# Tuning a nanobody against rubrerythrin

The target is rubrerythrin from Acidobacteriaceae.

Target sequence: MNEQTIKNLSTAMHGEAFAYAKYLLFAEHARQNGNTKVADLFESTAKTERFEHFSEEAQLAGLVGSDSDNLKDAIEGESYETETMYREFAQQAKQAGDLEAAKRFEEIRLDEAKHRDAFNAVLNELKK

Starting nanobody, numbered sequentially like the target: EVQLVESGGGLVQAGGSLRLSCVASGISLGNSLTAWYRQPPGNERDWVATILGRRKSYADSVKGRFTVSRDNAKNTLYLQMNSLEPEDTATYYCWDDNAKIWGQGTLVTVSS

This is the structural model for those sequences.
């Protein structure tokens, strides 16, 4: 794959993933305001267009491998986030006096550890 | 602070091998496009290799000799360079496309 083509693929994938999450938040807001037509449009647009386009782009990037490969990938990412990234973010926020943010980073860190452990347990069952 | 730090460069004879490392801090590499570039002395920076998802892509000049890989648990990008030629002499830089940042570079010198 040409250098510019793979860069463009990455840009498209990340933009679409972000827009998908953003549209779901817009739908939640509209539903709280009682604007059901607005909420339904954001939800359907997020689901239909994004999942179809993102899935095709992800196939070009080889994002999805075997179940074992995908579990290993998730474990690696969760391990870094749990052991290094969110621990550091929580410490930095606490040192800056941003105590609500520090608490949120620590809560996320603990959730990522639970995800890591769940993925590991299932991976070990697949190897049996 | 977001940083990329390359290492593993050095002097090697033609036909030899080196493995470069790029350790990221402040960002996670696992979901980004990450790449190696090189700048030969007195020349422009050239693309070498890219990893996105499980797809690996290479410049024609390094195909079959160089291998890019990533260890997401260590947040580290690697370049295994085999069958090195004098034309591979350059400063090698890693790139993260999400953060739009370069590392400081590591020098590889291949002698004949």
């Amino acid at each position: 794959m040409n250098e510019q083509t793979i860069k463009n693929l990455s840009t498209a994938m990340h933009g679409e993933a972000f827009a998908y999450a953003k549209y779901l938040l817009f739908a939640e807001h509209a539903r709280q305001n009682g604007n059901t037509k607005v909420a339904d449009l954001f939800e359907s647009t997020a689901k239909t267009e994004r999942f179809e386009h993102f899935s095709e782009e992800a196939q070009l990037a080889g994002l999805v491998g075997s179940d074992s490969d995908n579990l290993k990938d998730a474990i690696e990412g969760e391990s870094y986030e749990t052991e290094t990234m969110y621990r550091e973010f929580a410490q930095q926020a606490k040192q800056a006096g941003d105590l609500e943010a520090a608490k949120r980073f620590e809560e996320i860190r603990l959730d990522e550890a639970k995800h890591r452990d769940a993925f590991n347990a299932v991976l070990n069952e697949l190897k049996k | 602070e977001v940083q990329l730090v390359e290492s593993g460069g050095g002097l090697v004879q033609a036909g030899g091998s080196l493995r470069l490392s790029c350790v990221a801090s402040g960002i996670s590499l696992g979901n980004s496009l990450t790449a190696w570039y090189r700048q030969p002395p007195g020349n422009e920076r050239d693309w070498v290799a890219t990893i996105l998802g499980r797809r690996k892509s290479y410049a024609d000049s390094v195909k079959g000799r160089f291998t890019v890989s990533r260890d997401n648990a260590k947040n580290t990008l690697y370049l295994q360079m085999n069958s090195l030629e004098p034309e591979d002499t350059a400063t090698y830089y890693c790139w993260d496309d999400n953060a739009k940042i370069w590392g400081q570079g590591t020098l590889v010198t291949v002698s004949s």

Every structure here is computed rather than measured, and every verdict on binding is a prediction drawn from the modelled interface.

## The binder's CDR2 loop

Problem: In round 1, what happens when the starting design receives two CDR2 replacements, G53F and R55K?

Solution: The pair is predicted to improve binding. The binder's Gly53 only grazes the target, whereas Phe53 rests against the target's Met13 and Leu63. Lys55 keeps the arginine's packing on the target's Met1, Ile6 and Ala61 and its backbone hydrogen bond with Ala61, but drops the bond to the Leu60 backbone. The binder's Arg54 gains one to the backbone of the target's Gly62.

An aromatic ring covering greasy side chains is a plausible source of the gain, though this round cannot separate the replacements. Both are carried forward in the reference, the best design so far.

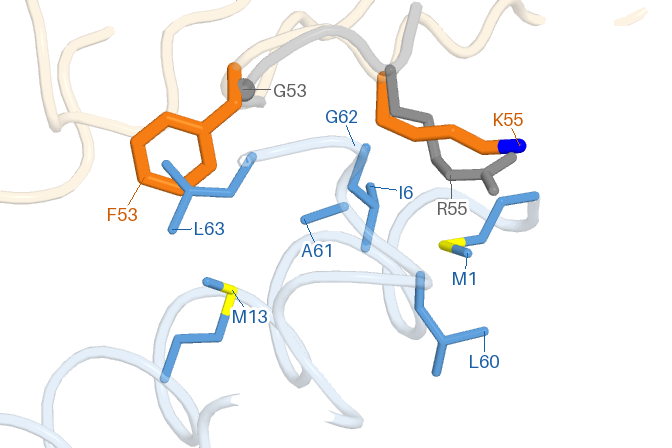
G53F and R55K near the target's Met1, Ile6, Met13 and Leu60 to Leu63, with old side chains gray, new ones orange and target residues blue. Only one of the repeated predictions is pictured each time, with dashes for its possible hydrogen bonds; the text counts only contacts that most of the models share.

## CDR1 and the target's first helix

Problem: Round 2 shortens a CDR1 side chain with L33V. How does it fare?

Solution: Predicted affinity decreases sharply. The binder's Leu33 lies across the target's Ile6, Lys7 and Ser10, and valine no longer reaches Ser10. CDR2 loosens too, with Leu52 leaving the target's Leu9 and Arg54 leaving its Gly62. Valine is still hydrophobic, so the trouble is probably reach and shape.

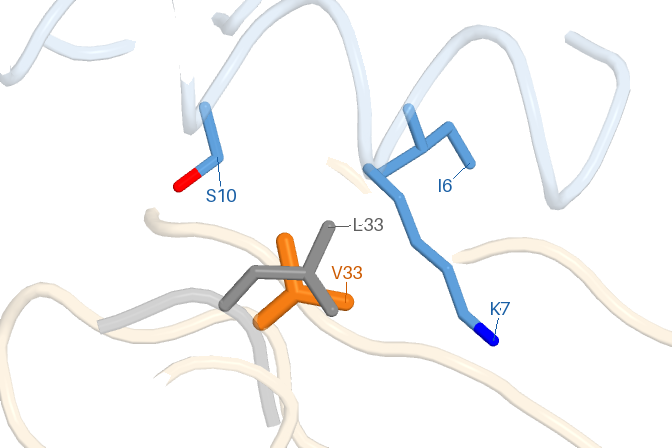
L33V beside the target's Ile6, Lys7 and Ser10.

Problem: What does round 3 get from combining N31Y and L33A in CDR1?

Solution: This variant comes out far behind in the prediction. The binder's Tyr31 keeps the backbone hydrogen bond to the target's His14 and adds a hydrogen bond to its Glu81. Ala33 bonds to the target's Ser10 through its backbone but gives up all the leucine's packing, and the binder's Lys55 slips off the target's Ile6. Lost packing may outweigh the new polar contacts, but either replacement could be responsible.

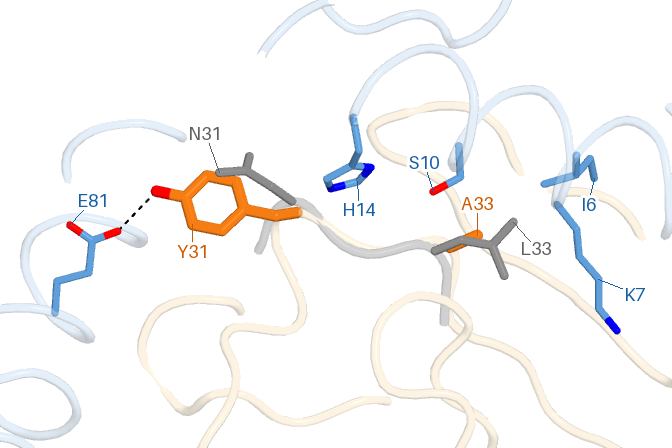
N31Y and L33A with the target's Ile6, Lys7, Ser10, His14 and Glu81.

Problem: Round 4 puts a small polar residue in CDR1 with L33T. What follows?

Solution: Predicted binding is greatly reduced. The binder's Thr33 forms a hydrogen bond with the target's Ser10, but the packing on Ile6, Lys7 and Ser10 disappears. A hydrogen bond that water could also supply seems a poor trade for a well-seated leucine. The reference remains the round 1 design.

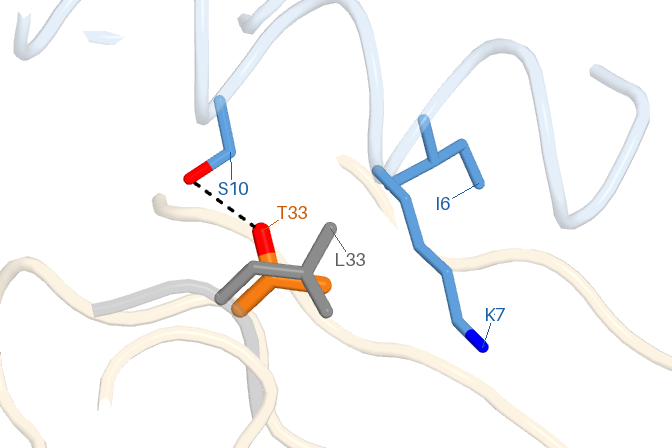
L33T facing the target's Ile6, Lys7 and Ser10.

## Position 53 and the start of CDR1

Problem: In round 5, what is the effect of F53V in CDR2?

Solution: It is predicted to impair binding severely. The binder's Phe53 spans the target's Met13 and Leu63, while valine holds only Leu63. With no other contact changing, this suggests that the ring's reach across the patch matters.

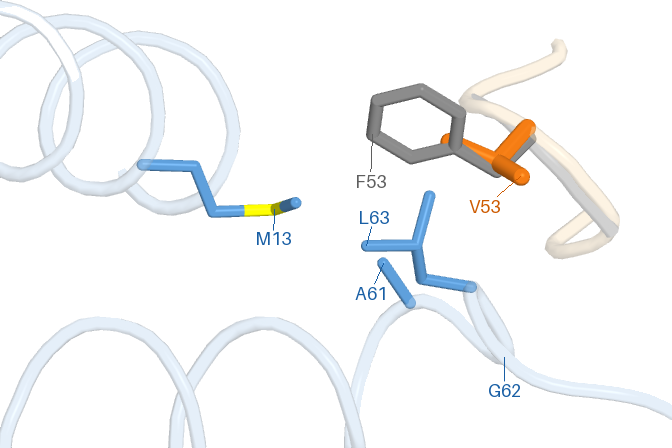
F53V near the target's Met13, Ala61, Gly62 and Leu63.

Problem: Round 6 pairs S28H in CDR1 with F53M in CDR2. Where does that land?

Solution: It lands far behind the reference in the prediction. The binder's His28 sits against the target's Tyr80, as serine did. Met53 contacts the target's Ala61 and Leu63 but misses Met13. Several hydrogen bonds also vanish, including the one from the binder's Asn31 backbone to the target's His14. A flexible chain may be a poor substitute for a flat ring, though the histidine could share the blame.

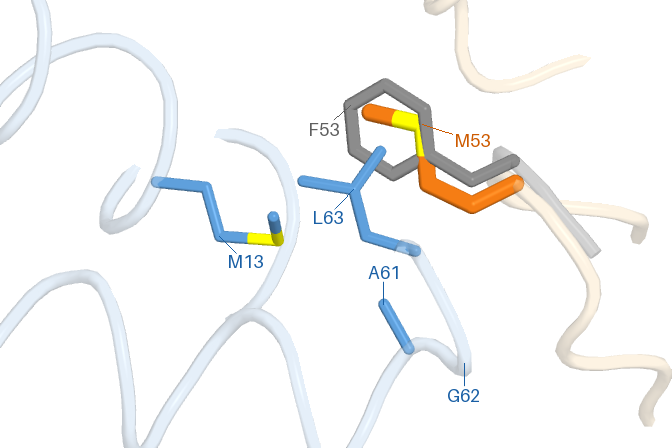
F53M with the target's Met13, Ala61, Gly62 and Leu63.

## Along the CDR1 loop

Problem: Round 7 introduces a charged side chain into CDR1 with G30R. What is the result?

Solution: Predicted affinity increases. The binder's Gly30 has no lasting contact, but Arg30 forms a salt bridge with the target's Asp73 and lies against Gly77. This helix is rich in acidic residues, and its glycine leaves room for a long side chain, so arginine appears to suit it in both charge and shape.

The gain comes even though the binder's Asn75 leaves the target's Tyr80 and its Arg54 loses a bond to the target's Asp69 backbone. G30R joins the reference.

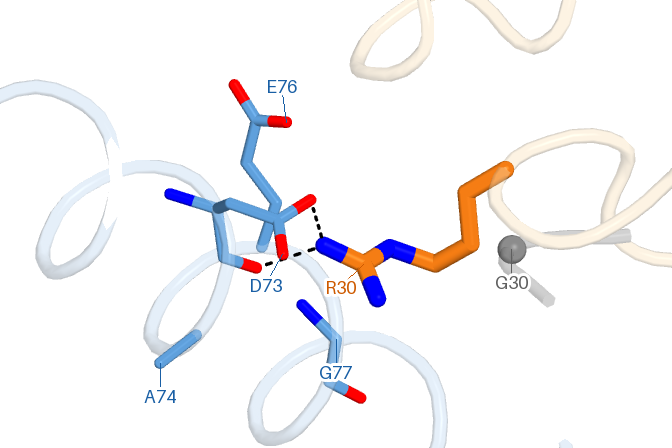
G30R beside the target's Asp73, Ala74, Glu76 and Gly77.

Problem: How does S28V, near the start of CDR1, perform in round 8?

Solution: It comes out behind in the prediction. The binder's Ser28 packs against the target's Tyr80, whereas valine merely brushes Tyr80 and Met85. The binder's Asn75 returns to Tyr80, but across the interface its Arg54 and Ser57 lose hydrogen bonds to the target's backbone at Ala61, Gly62 and Met1. The branched side chain may shift how the whole nanobody sits.

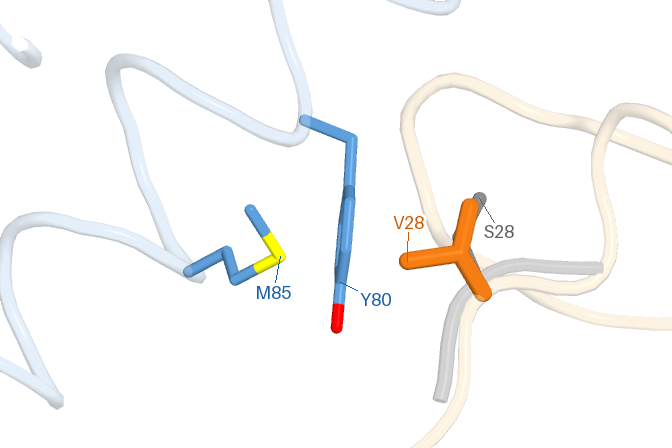
S28V near the target's Tyr80 and Met85, with the old binder laid onto the new pose.

Problem: Round 9 tests L33A by itself. What does the prediction say?

Solution: Predicted binding is reduced. The binder again trades its leucine's packing on the target's Ile6, Lys7 and Ser10 for a backbone hydrogen bond to Ser10, while Asp97 in its CDR3 moves against the target's Lys7. Every substitute for Leu33 covers less of this helix, which likely explains their losses. The contacts do not show why alanine costs less than valine or threonine did, and the reference has changed in between.

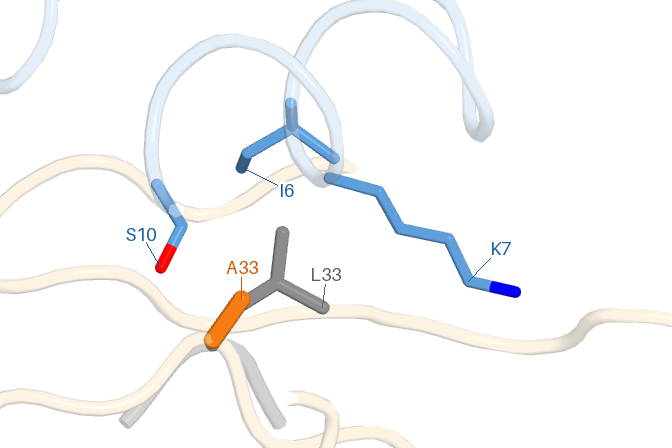
L33A facing the target's Ile6, Lys7 and Ser10.

## The CDR2 tip and position 31

Problem: In round 10, what comes of making F53L and K55V together in CDR2?

Solution: Predicted affinity decreases steeply. In the current reference, the binder's Phe53 touches the target's Ala61 as well as Met13 and Leu63, and leucine keeps only the latter two. Val55 still meets the target's Ile6 and Ala61, but loses Met1 and the backbone hydrogen bond with Ala61. The binder's Tyr37 also stops packing on the target's Glu3. Both smaller side chains cover less surface, so neither can be singled out.

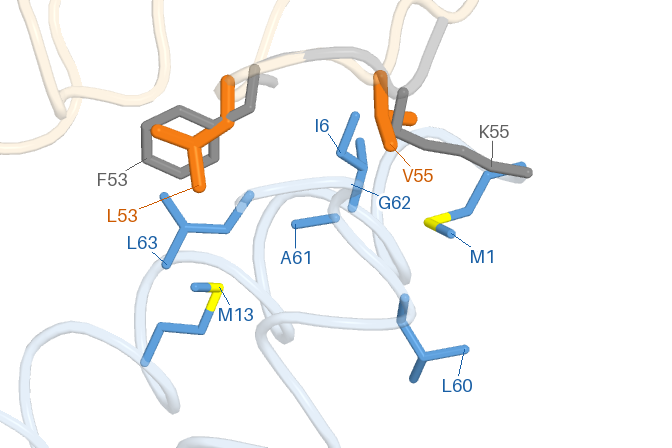
F53L and K55V with the target's Met1, Ile6, Met13 and Leu60 to Leu63.

Problem: Round 11 repeats F53V, now with Arg30 in the binder. What happens this time?

Solution: Once more the variant is far behind in the prediction. Valine retains the target's Leu63 and loses Met13 and Ala61. Added hydrogen bonds, from the binder's Asn72 and Asn75 to the target's Asp73 and Tyr80, do not make up the difference. A large loss in both backgrounds supports a real role for the phenylalanine.

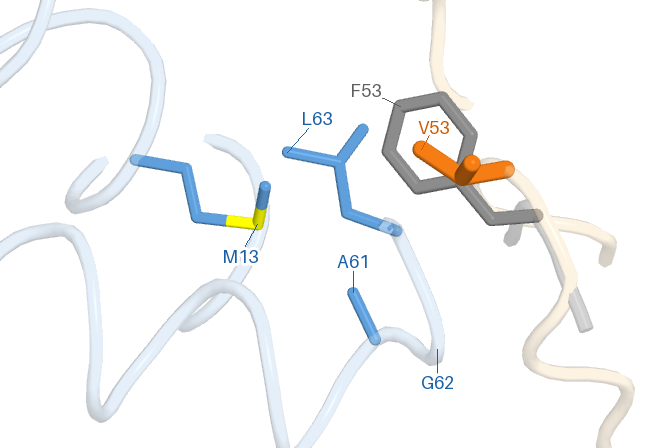
F53V beside the target's Met13, Ala61, Gly62 and Leu63.

Problem: What does another CDR1 arginine, N31R, do in round 12?

Solution: The replacement is predicted to impair binding greatly. The binder's Arg31 preserves the backbone hydrogen bond to the target's His14 and adds a salt bridge with its Glu81, so the contacts do not explain the loss. Tyr31 also reached Glu81 in a losing design. Perhaps a large residue here strains the loop.

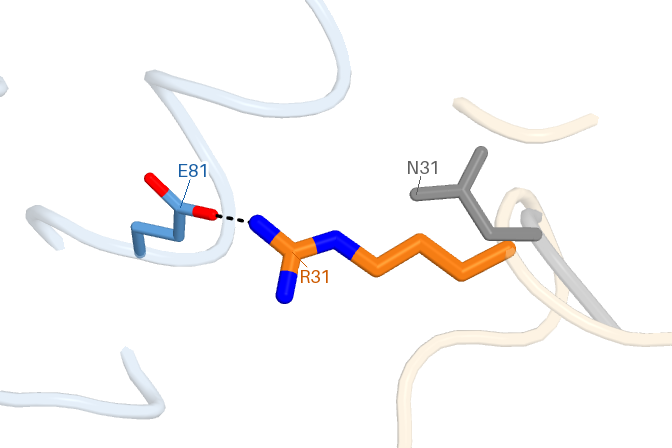
N31R and the target's Glu81.

Problem: Round 13 removes a CDR2 arginine with R54S. How does it compare?

Solution: Predicted affinity decreases. The binder's Arg54 follows a target loop, packing on Gly62 and Gly65 and hydrogen bonding to the backbone of Ala61, Gly62 and Leu63. Serine keeps only the bond to Gly62. A glycine-rich loop leaves its backbone accessible, and arginine's length and hydrogen bond donors probably make good use of that.

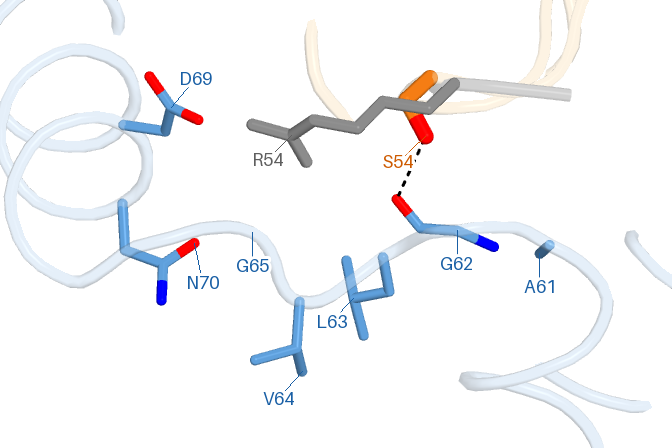
R54S near the target's Ala61 to Gly65, Asp69 and Asn70.

## Position 52 in CDR2

Problem: In round 14, how does the design respond to L52T?

Solution: Predicted binding is drastically reduced. The binder's Leu52 nestles among the target's Ile6, Leu9, Ser10 and Ala61. With threonine, the model cannot place the binder reliably, so there are no new contacts to interpret. A short polar side chain is presumably ill suited to this mostly hydrophobic site.

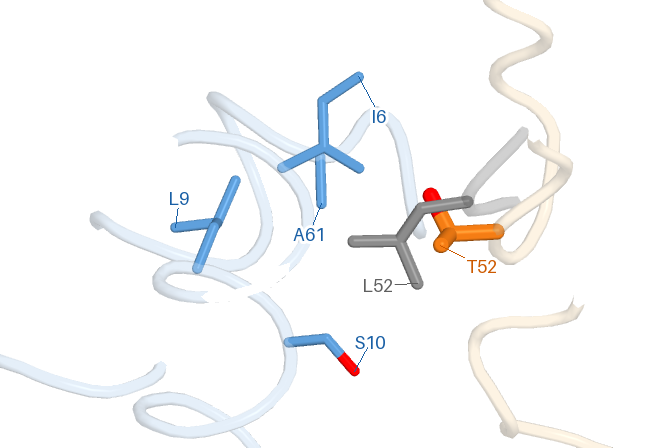
L52T with the target's Ile6, Leu9, Ser10 and Ala61.

Problem: Round 15 tries a nonpolar residue of similar size to threonine with L52V. What is the outcome?

Solution: Valine comes out far behind in the prediction. It touches the target's Ile6 but not Leu9, Ser10 or Ala61. The binder's Arg54 exchanges its bonds to the target's Ala61 and Gly62 for bonds to Asp69 and Asn70, and its Ser57 lets go of the target's Met1. Hydrophobicity alone appears insufficient to seat CDR2.

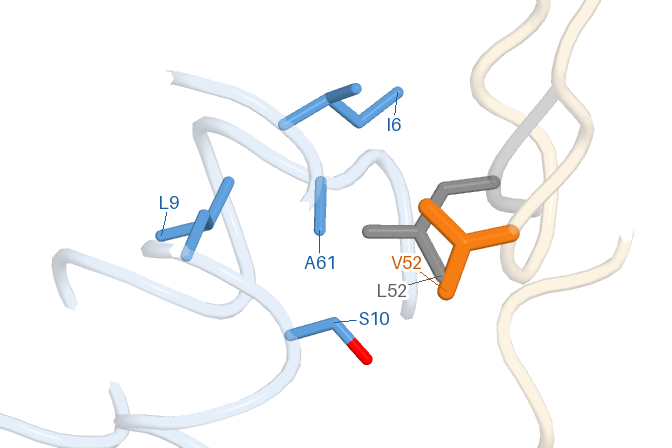
L52V near the target's Ile6, Leu9, Ser10 and Ala61.

Problem: Round 16 swaps leucine for its isomer with L52I. How does that fare?

Solution: Predicted affinity decreases, though less than with valine or threonine. The binder's Ile52 keeps the target's Ile6 and Ser10 but misses Leu9 and Ala61, and its Lys55 comes off Ile6. All three substitutes branch right next to the backbone. Leucine branches one carbon farther out, which probably lets it fill the site better.

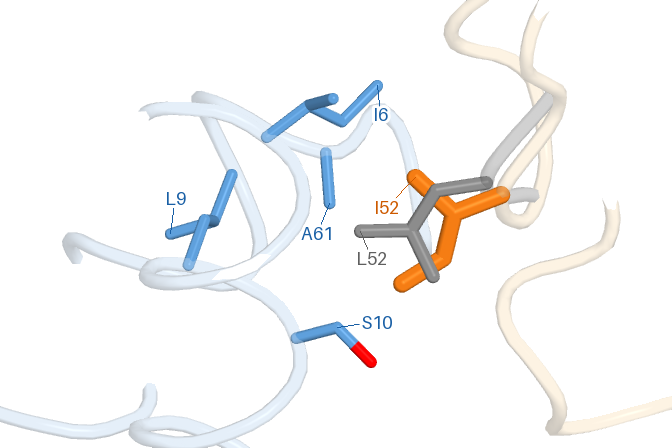
L52I among the target's Ile6, Leu9, Ser10 and Ala61.

## The whole interface

The best design is the round 7 reference, carrying G30R, G53F and R55K. It comes out far ahead of the start in the prediction, and its modelled interface is moderately confident.

Final sequence: EVQLVESGGGLVQAGGSLRLSCVASGISLRNSLTAWYRQPPGNERDWVATILFRKKSYADSVKGRFTVSRDNAKNTLYLQMNSLEPEDTATYYCWDDNAKIWGQGTLVTVSS

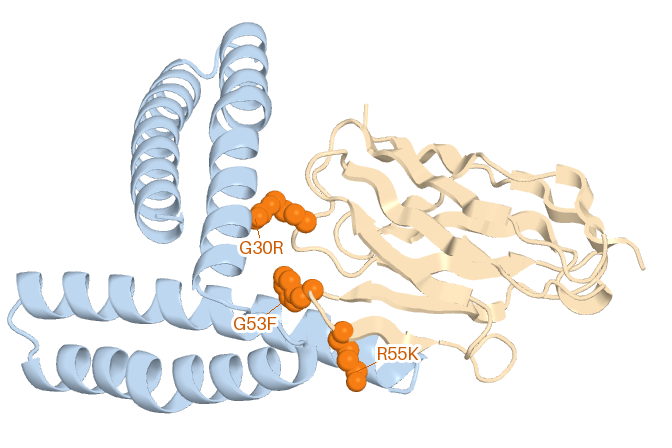
The final complex, with the target pale blue, the binder pale orange and side chains that differ from the start as orange spheres.

The predictions favor a hydrophobic core on the binder: Leu33 across the target's Ile6, Lys7 and Ser10, Leu52 reaching its Leu9 and Ala61, and Phe53 spanning its Met13, Ala61 and Leu63. Around that core they favor long, basic side chains, with Arg30 at the target's Asp73 and Arg54 along the backbone of its Ala61 to Leu63. The binder's Lys55 covers the target's Met1, Ile6 and Ala61, though its own contribution is never isolated.

The predictions also favor keeping the binder's small, polar Ser28 and Asn31, beside the target's Tyr80 and His14. They disfavor smaller or beta-branched residues at binder positions 33, 52 and 53, bulky residues at 31, and giving up close packing for an extra hydrogen bond.